Shaping a minibinder for a bacterial carrier domain

A surface that mixes hydrocarbon with charge poses two problems at once: a binder must cover the nonpolar groups without stranding the charged ones away from water or a partner. The target here, a bacterial carrier domain-containing protein, presented such a surface to a helical minibinder of 92 residues. All structures and binding effects described here were computed, not measured.

Target sequence: MDQLQQELLELICTTCNLPDVDLATIGPDDPLIGPDSPLGTDSLDALEIAVTIQKEYGVRMDSENTSRIVLQSVARLADYIKANR

Starting binder: SFMIERSLAELGSIIEVHEDILEEKKNKEGASPENVKALEKKVRRLKNLHEKYEREYFDPSVSEDDLLYRVQLTVQFAAGWSLEEALTIANN

The predicted pose of the binder on its target:
Amino acid sequence: MDQLQQELLELICTTCNLPDVDLATIGPDDPLIGPDSPLGTDSLDALEIAVTIQKEYGVRMDSENTSRIVLQSVARLADYIKANR
Amino acid sequence: SFMIERSLAELGSIIEVHEDILEEKKNKEGASPENVKALEKKVRRLKNLHEKYEREYFDPSVSEDDLLYRVQLTVQFAAGWSLEEALTIANN
Repeated sequence: MDQLQQELLELICTTCNLPDVDLATIGPDDPLIGPDSPLGTDSLDALEIAVTIQKEYGVRMDSENTSRIVLQSVARLADYIKANR
Repeated sequence: SFMIERSLAELGSIIEVHEDILEEKKNKEGASPENVKALEKKVRRLKNLHEKYEREYFDPSVSEDDLLYRVQLTVQFAAGWSLEEALTIANN
């Protein structure tokens, strides 16, 4: 887990109001969204994360479909941010 | 700007659709309390985002182009969310 991935997990938990999540239990390839995610987030959480990423990193996801792909894991999200900032 | 105002109005219209769906579910006998609660939460969160964007429109520190991006992305999710929910109910 690199520093950006750690920052993103913290930001996601703040954004989604998940104060009790132990970030050490979240793997870089674990799903961020959906019923199989250890975070238990939904599609509206995905939207709020995408909005927050633009505000905090200045990085846009061009569509709902792009957002769903990028938010598959914190590793995917971090790679996307690194490539687009 | 005209584009932001139009996009905010579009988002408002989509939220009204979700509010109508929620009201129908609340009045329907046998509706799952968990499903109603989940929809209430989604509608409330979407309304909160809409109100936030409306405040940001008058905030000179907020870039209009960045705000337009966020409003339009929200419209896409909100519109898609209604379709996904309908398909999920039909398939379950």

Each step altered the working design, meaning the best binder so far, and only improvements were carried forward.

R70L with L73R, compared with the starting design, was predicted to reduce affinity greatly. Both positions lay on the binder's third helix, where Arg70 had rested against target Val51, and Leu73 against target Leu47 and Ser63. The variant could not be placed reliably on the target. A charge beside Leu47 may have been costly, although neither replacement was isolated here.

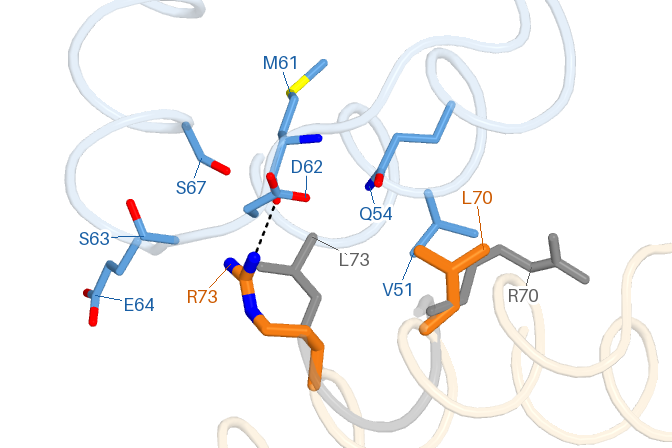
R70L and L73R near target Val51, Gln54 and Ser63, with old side chains gray, new ones orange and target residues blue. In every panel, a dashed line is a polar contact in that particular model; the text follows the consensus of the predictions, so the two can differ.

The K42M variant was modelled to bind about as strongly as the working design. On the binder's second helix, lysine and methionine both touched target Leu44, suggesting that either long chain could cover it.

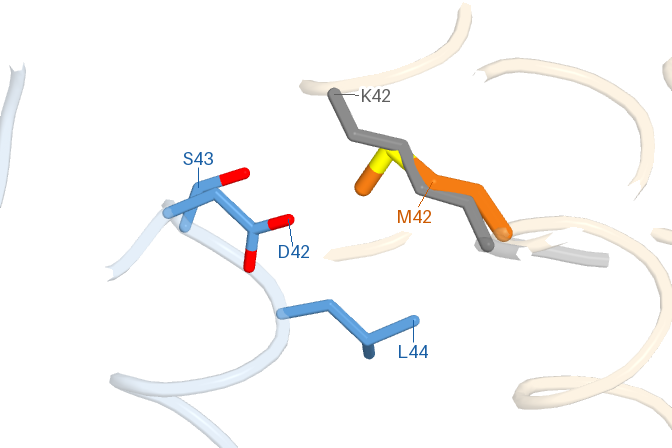
K42M beside target Asp42, Ser43 and Leu44.

Q76R brought a large predicted loss of affinity. Binder Gln76 had lain against target Ser63 and hydrogen-bonded to the backbone of Glu64. With arginine, no dependable complex emerged, leaving the cause uncertain.

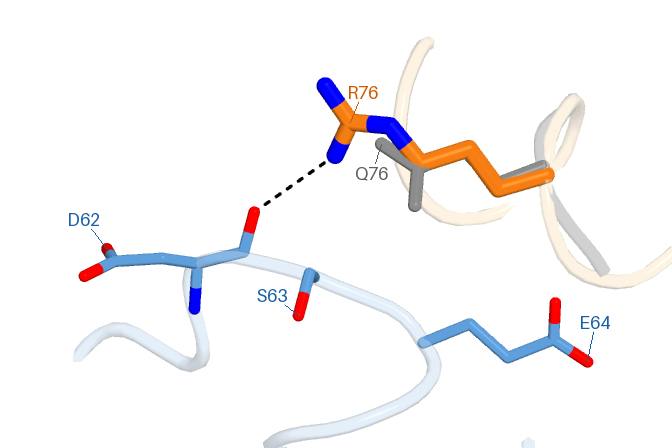
Q76R beside target Asp62, Ser63 and Glu64.

Swapping in E56W, L73M and E84Q was expected to leave a far weaker binder. Binder Glu56 had lacked a steady partner, but Leu73 had covered target Leu47, and Glu84 had formed a salt bridge with target Arg68. With no credible binding arrangement to inspect, the blame could not be divided.

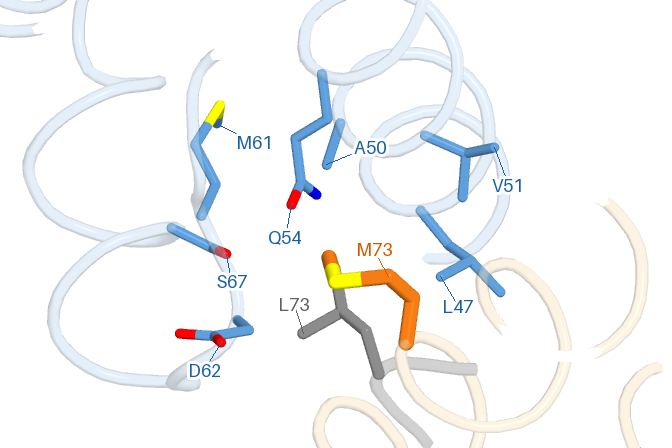
L73M among target Leu47, Ala50, Val51 and Met61.

R70L alone was predicted to enhance affinity and was kept. Arginine had touched target Val51, whereas leucine touched both Val51 and Gln54, plausibly giving the valine a better nonpolar neighbour. This pointed to L73R as the likely liability in the first step.

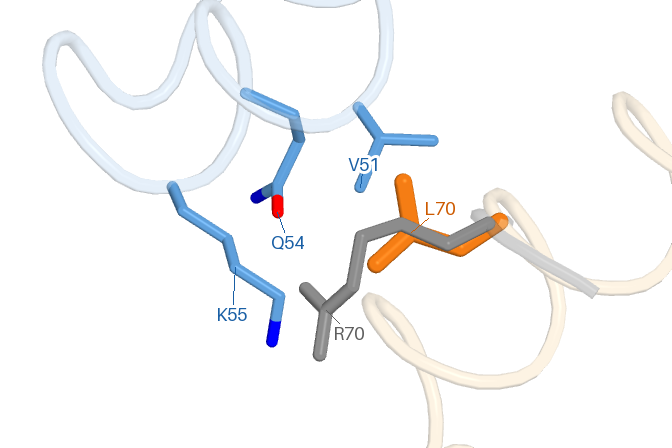
R70L beside target Val51, Gln54 and Lys55.

The variant with L73Y and W81Y was modelled to bind far less strongly than the working design. Binder Leu73 had met target Leu47 and Ser63, while Trp81, further along the third helix, had hydrogen-bonded to target Ser43 and leaned on Ser43 and Leu44. The tyrosines yielded no trustworthy placement, so either could have been responsible.

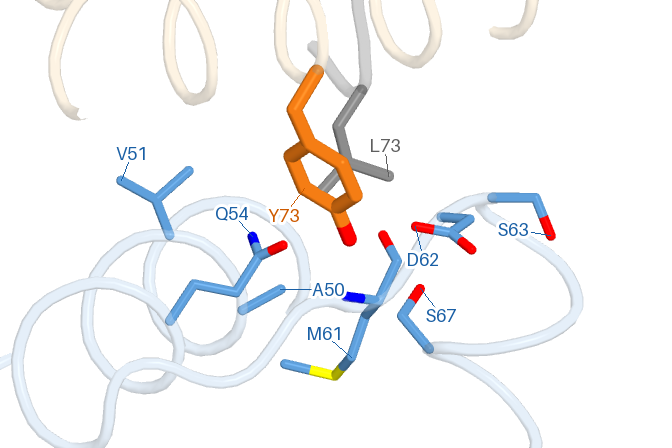
L73Y among target Ala50, Val51, Met61 and Ser63.

Y69W gave a predicted affinity gain and joined the working design. Tryptophan on the third helix retained tyrosine's contacts with target Gln54 and Arg60 but lost those with Met61, including a backbone hydrogen bond. The binder shifted, giving up some coverage of target Leu47 while its Lys41 gained salt bridges to target Asp42 and Asp45. The benefit may have come from this repositioning as much as from the larger ring.

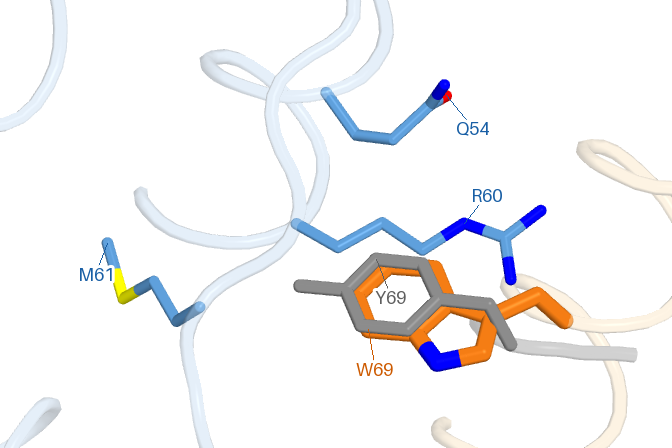
Y69W beside target Gln54, Arg60 and Met61.

Introducing Q72E and Q76E was expected to make a stronger binder, and both were retained. Neither third-helix position held a steady target contact before or after, so the contacts did not explain the gain.

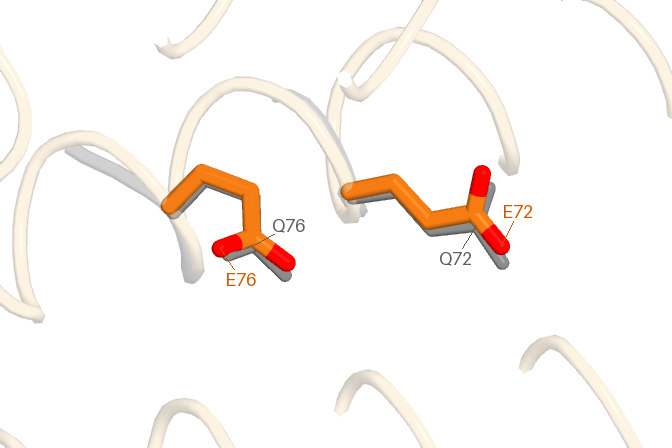
Q72E and Q76E, with no target residue close enough to draw.

L70R with S82I was predicted to reduce affinity. Binder Leu70 had by now reached target Val51, Gln54 and Lys55, of which arginine kept only Val51. Position 82, on the third helix, stayed out of steady contact. The binder moved, and its Lys41 lost the bridges to target Asp42 and Asp45, which may have contributed.

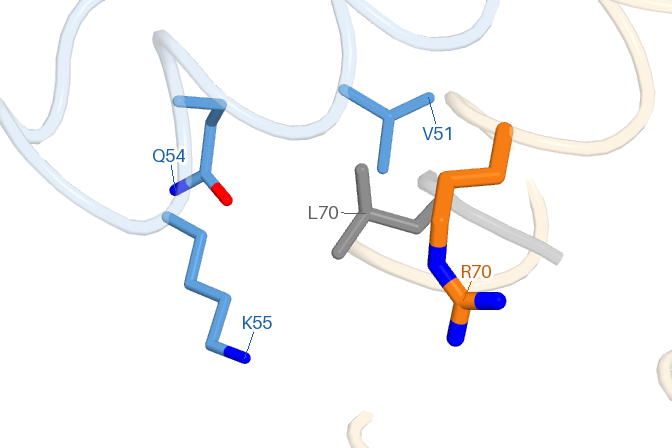
L70R beside target Val51, Gln54 and Lys55.

With K42M and E76Q, computed binding was about as strong as before. Either side chain at binder position 42 only grazed target Leu44, and position 76 had no lasting partner, so little changed at the interface.

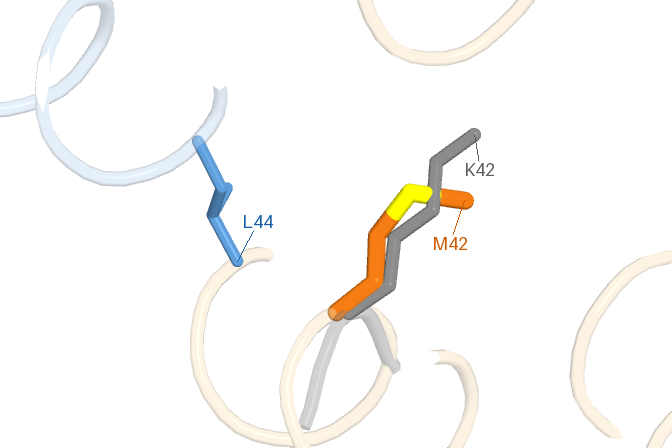
K42M beside target Leu44.

S82I alone produced a large predicted affinity loss. Neither serine nor isoleucine steadily touched the target, yet the binder shifted, gaining some contacts and losing others, including the bridge from its Lys41 to target Asp45. The effect appeared to be indirect.

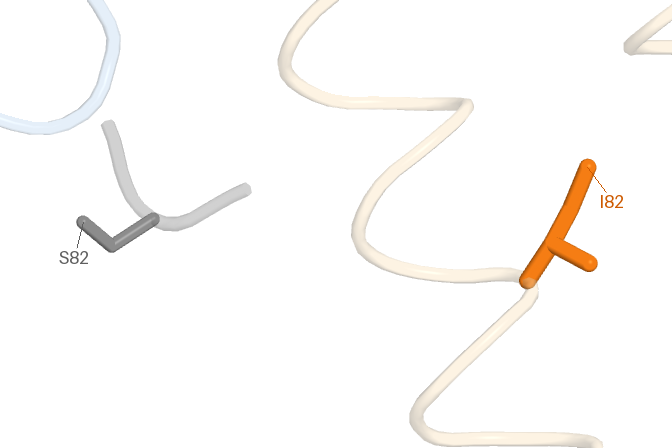
S82I, with the old binder laid onto the new pose and no target residue close enough to draw.

Swapping in E51D was expected to leave a roughly equal binder. Neither acid engaged the target from this second-helix position, and the separation of binder Lys52 from the like-charged target Lys55 brought no evident benefit.

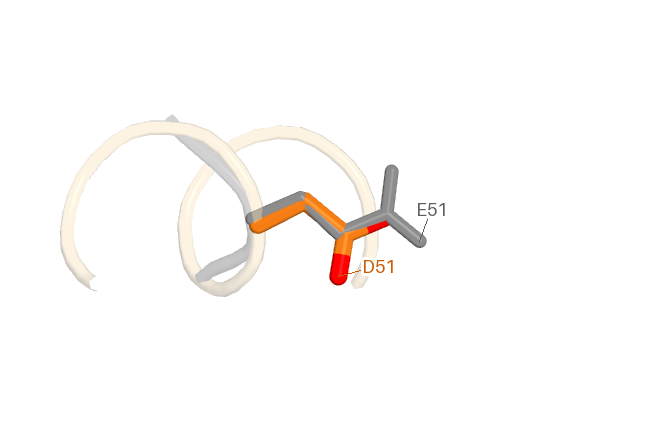
E51D, with no target residue close enough to draw.

L70R, V71A and S82I together were predicted to enhance affinity, and all were carried forward. Binder Arg70 again kept only target Val51, but Ile82 now settled against target Ser43 and Leu44. In the shifted complex, binder Lys42 and Arg45 took over from Lys41 in pairing with target Asp42. Only V71A distinguished this variant from the earlier L70R and S82I pair, so it made the difference in that background. Since neither valine nor alanine at binder position 71 steadily touched the target, the smaller side chain may have let the third helix seat differently.

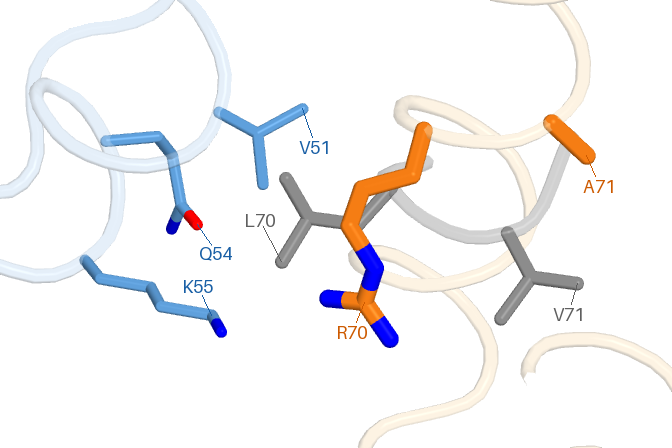
L70R and V71A near target Val51, Gln54 and Lys55.

The R45Y variant was modelled to bind about as strongly as the working design. Binder Arg45 had bridged target Asp42, Asp45 and Glu48 while touching Leu44. Tyrosine kept the Leu44 contact and hydrogen-bonded to Glu48. Binder Lys41 replaced Lys42 opposite target Asp42, suggesting that this polar edge could rearrange at little cost.

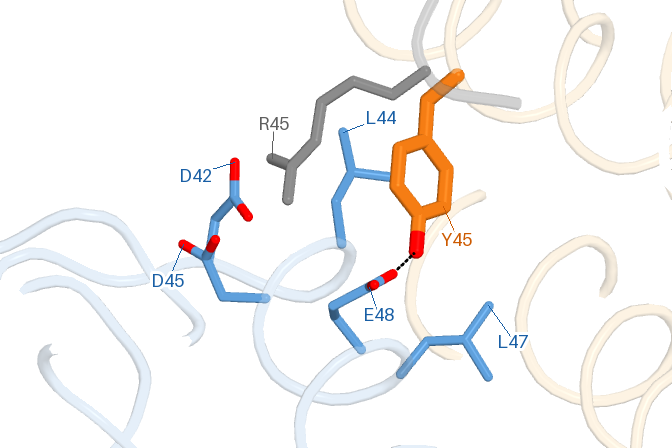
R45Y among target Asp42, Leu44, Asp45 and Glu48.

L8I, K42M and E76Q gave approximate parity in predicted affinity. Binder position 8, on the first helix, had no steady target partner. Met42 kept target Leu44 but gave up the bridge to Asp42, while binder Gln76 preserved a hydrogen bond to the backbone of target Glu64 and added contact with Ser63. Small gains and losses may have cancelled.

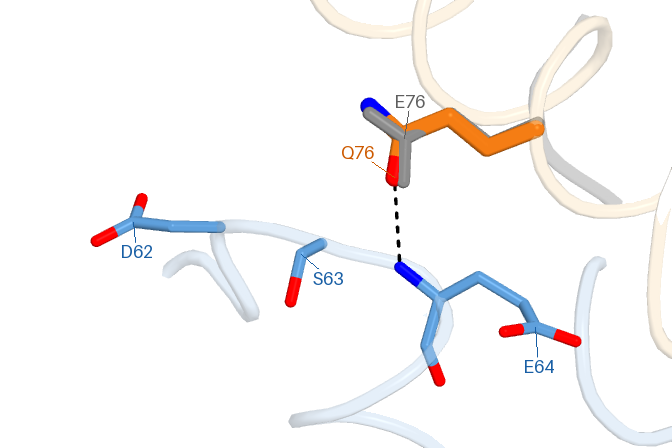
E76Q beside target Asp62, Ser63 and Glu64.

Introducing E76Y and F77R was expected to leave a much weaker binder. Binder Phe77 had nestled among target Ala46, Leu47, Glu64 and Ser67, whereas arginine merely brushed Asp62 and Glu64. Binder Tyr76 also lost the hydrogen bond to the target backbone. Removing the ring from a partly nonpolar patch was a plausible cause, though it was not tested alone.

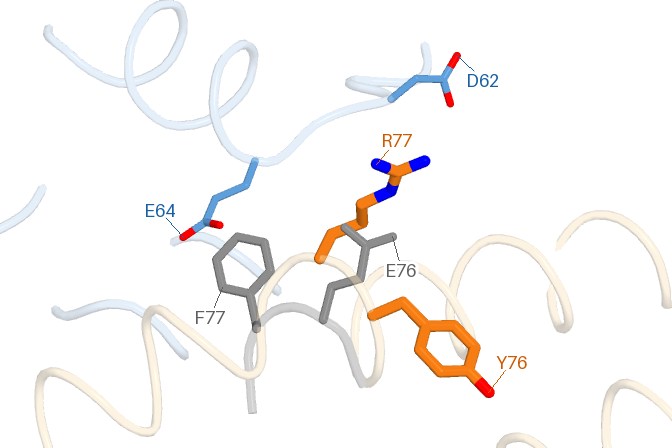
E76Y and F77R near target Asp62 and Glu64, with the old binder laid onto the new pose.

D65E, W81Y and I82V were predicted to reduce affinity sharply. Binder Glu65 preserved aspartate's bridge to target Arg60. However, Trp81 had spanned target Ile33, Ser43, Ala46, Glu64 and Arg68, while tyrosine reached only Leu44, and binder Val82 lost isoleucine's hold on target Ser43 and Leu44. The smaller side chains probably covered too little, but their separate effects remained unknown.

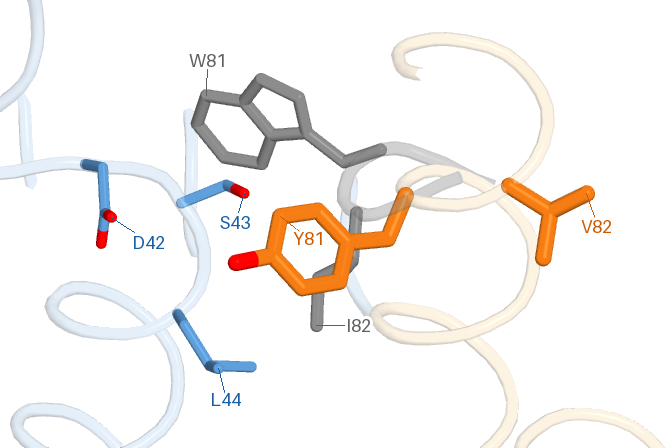
W81Y and I82V near target Asp42, Ser43 and Leu44, with the old binder laid onto the new pose.

The E76R variant was computed to bind about as well as the working design. Glutamate's hydrogen bond to the backbone of target Glu64 gave way to a glancing contact, while binder Arg70 gained a hydrogen bond to target Gln54. Arginine at position 76 had been very costly in the starting design, so its effect seemed to depend on the surrounding interface.

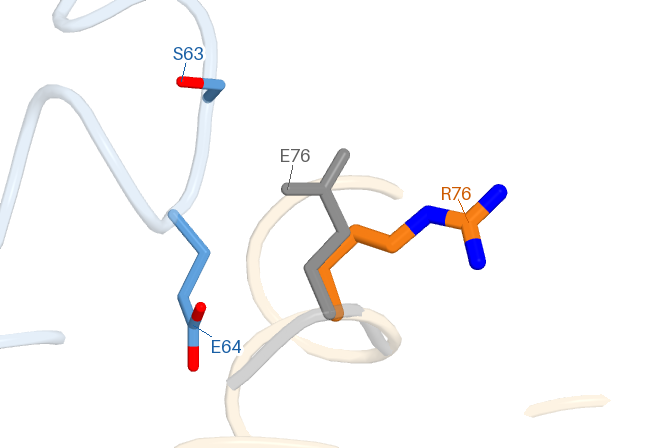
E76R beside target Ser63 and Glu64.

The best design overall carried Y69W, V71A, Q72E, Q76E and S82I, with position 70 back at arginine. It was predicted to bind far better than the start, through a confidently modelled interface.

Final binder: SFMIERSLAELGSIIEVHEDILEEKKNKEGASPENVKALEKKVRRLKNLHEKYEREYFDPSVSEDDLLWRAELTVEFAAGWILEEALTIANN

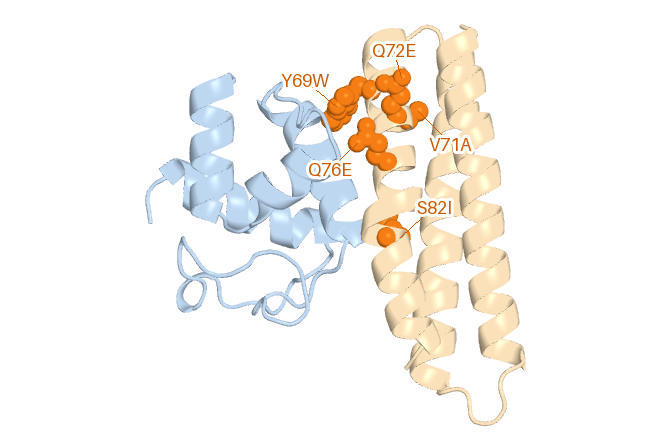
The final complex, with the target pale blue, the binder pale orange and side chains that differ from the start as orange spheres.

For this target, the predictions favored a nonpolar face on the binder's third helix. Trp69 lay against target Val51, Gln54 and Arg60; binder Leu73, Thr74 and Phe77 surrounded target Leu47; and binder Trp81 and Ile82 covered the region around target Ser43. Isoleucine at 82 was favored only in the combination containing Ala71, and the choice of leucine or arginine at 70 also depended on context.

Around that face, the favored design matched charges: binder Lys42 and Arg45 faced the target's acidic cluster, binder Asp65 and Asp66 faced target Arg60, and binder Glu84 faced target Arg68. Binder positions 42 and 45 also tolerated uncharged side chains that still reached target Leu44. The predictions argued against replacing the binder's Leu73, putting a charge in place of Phe77 or shrinking Trp81. Every variant that did so fared far worse, although each carried other replacements too.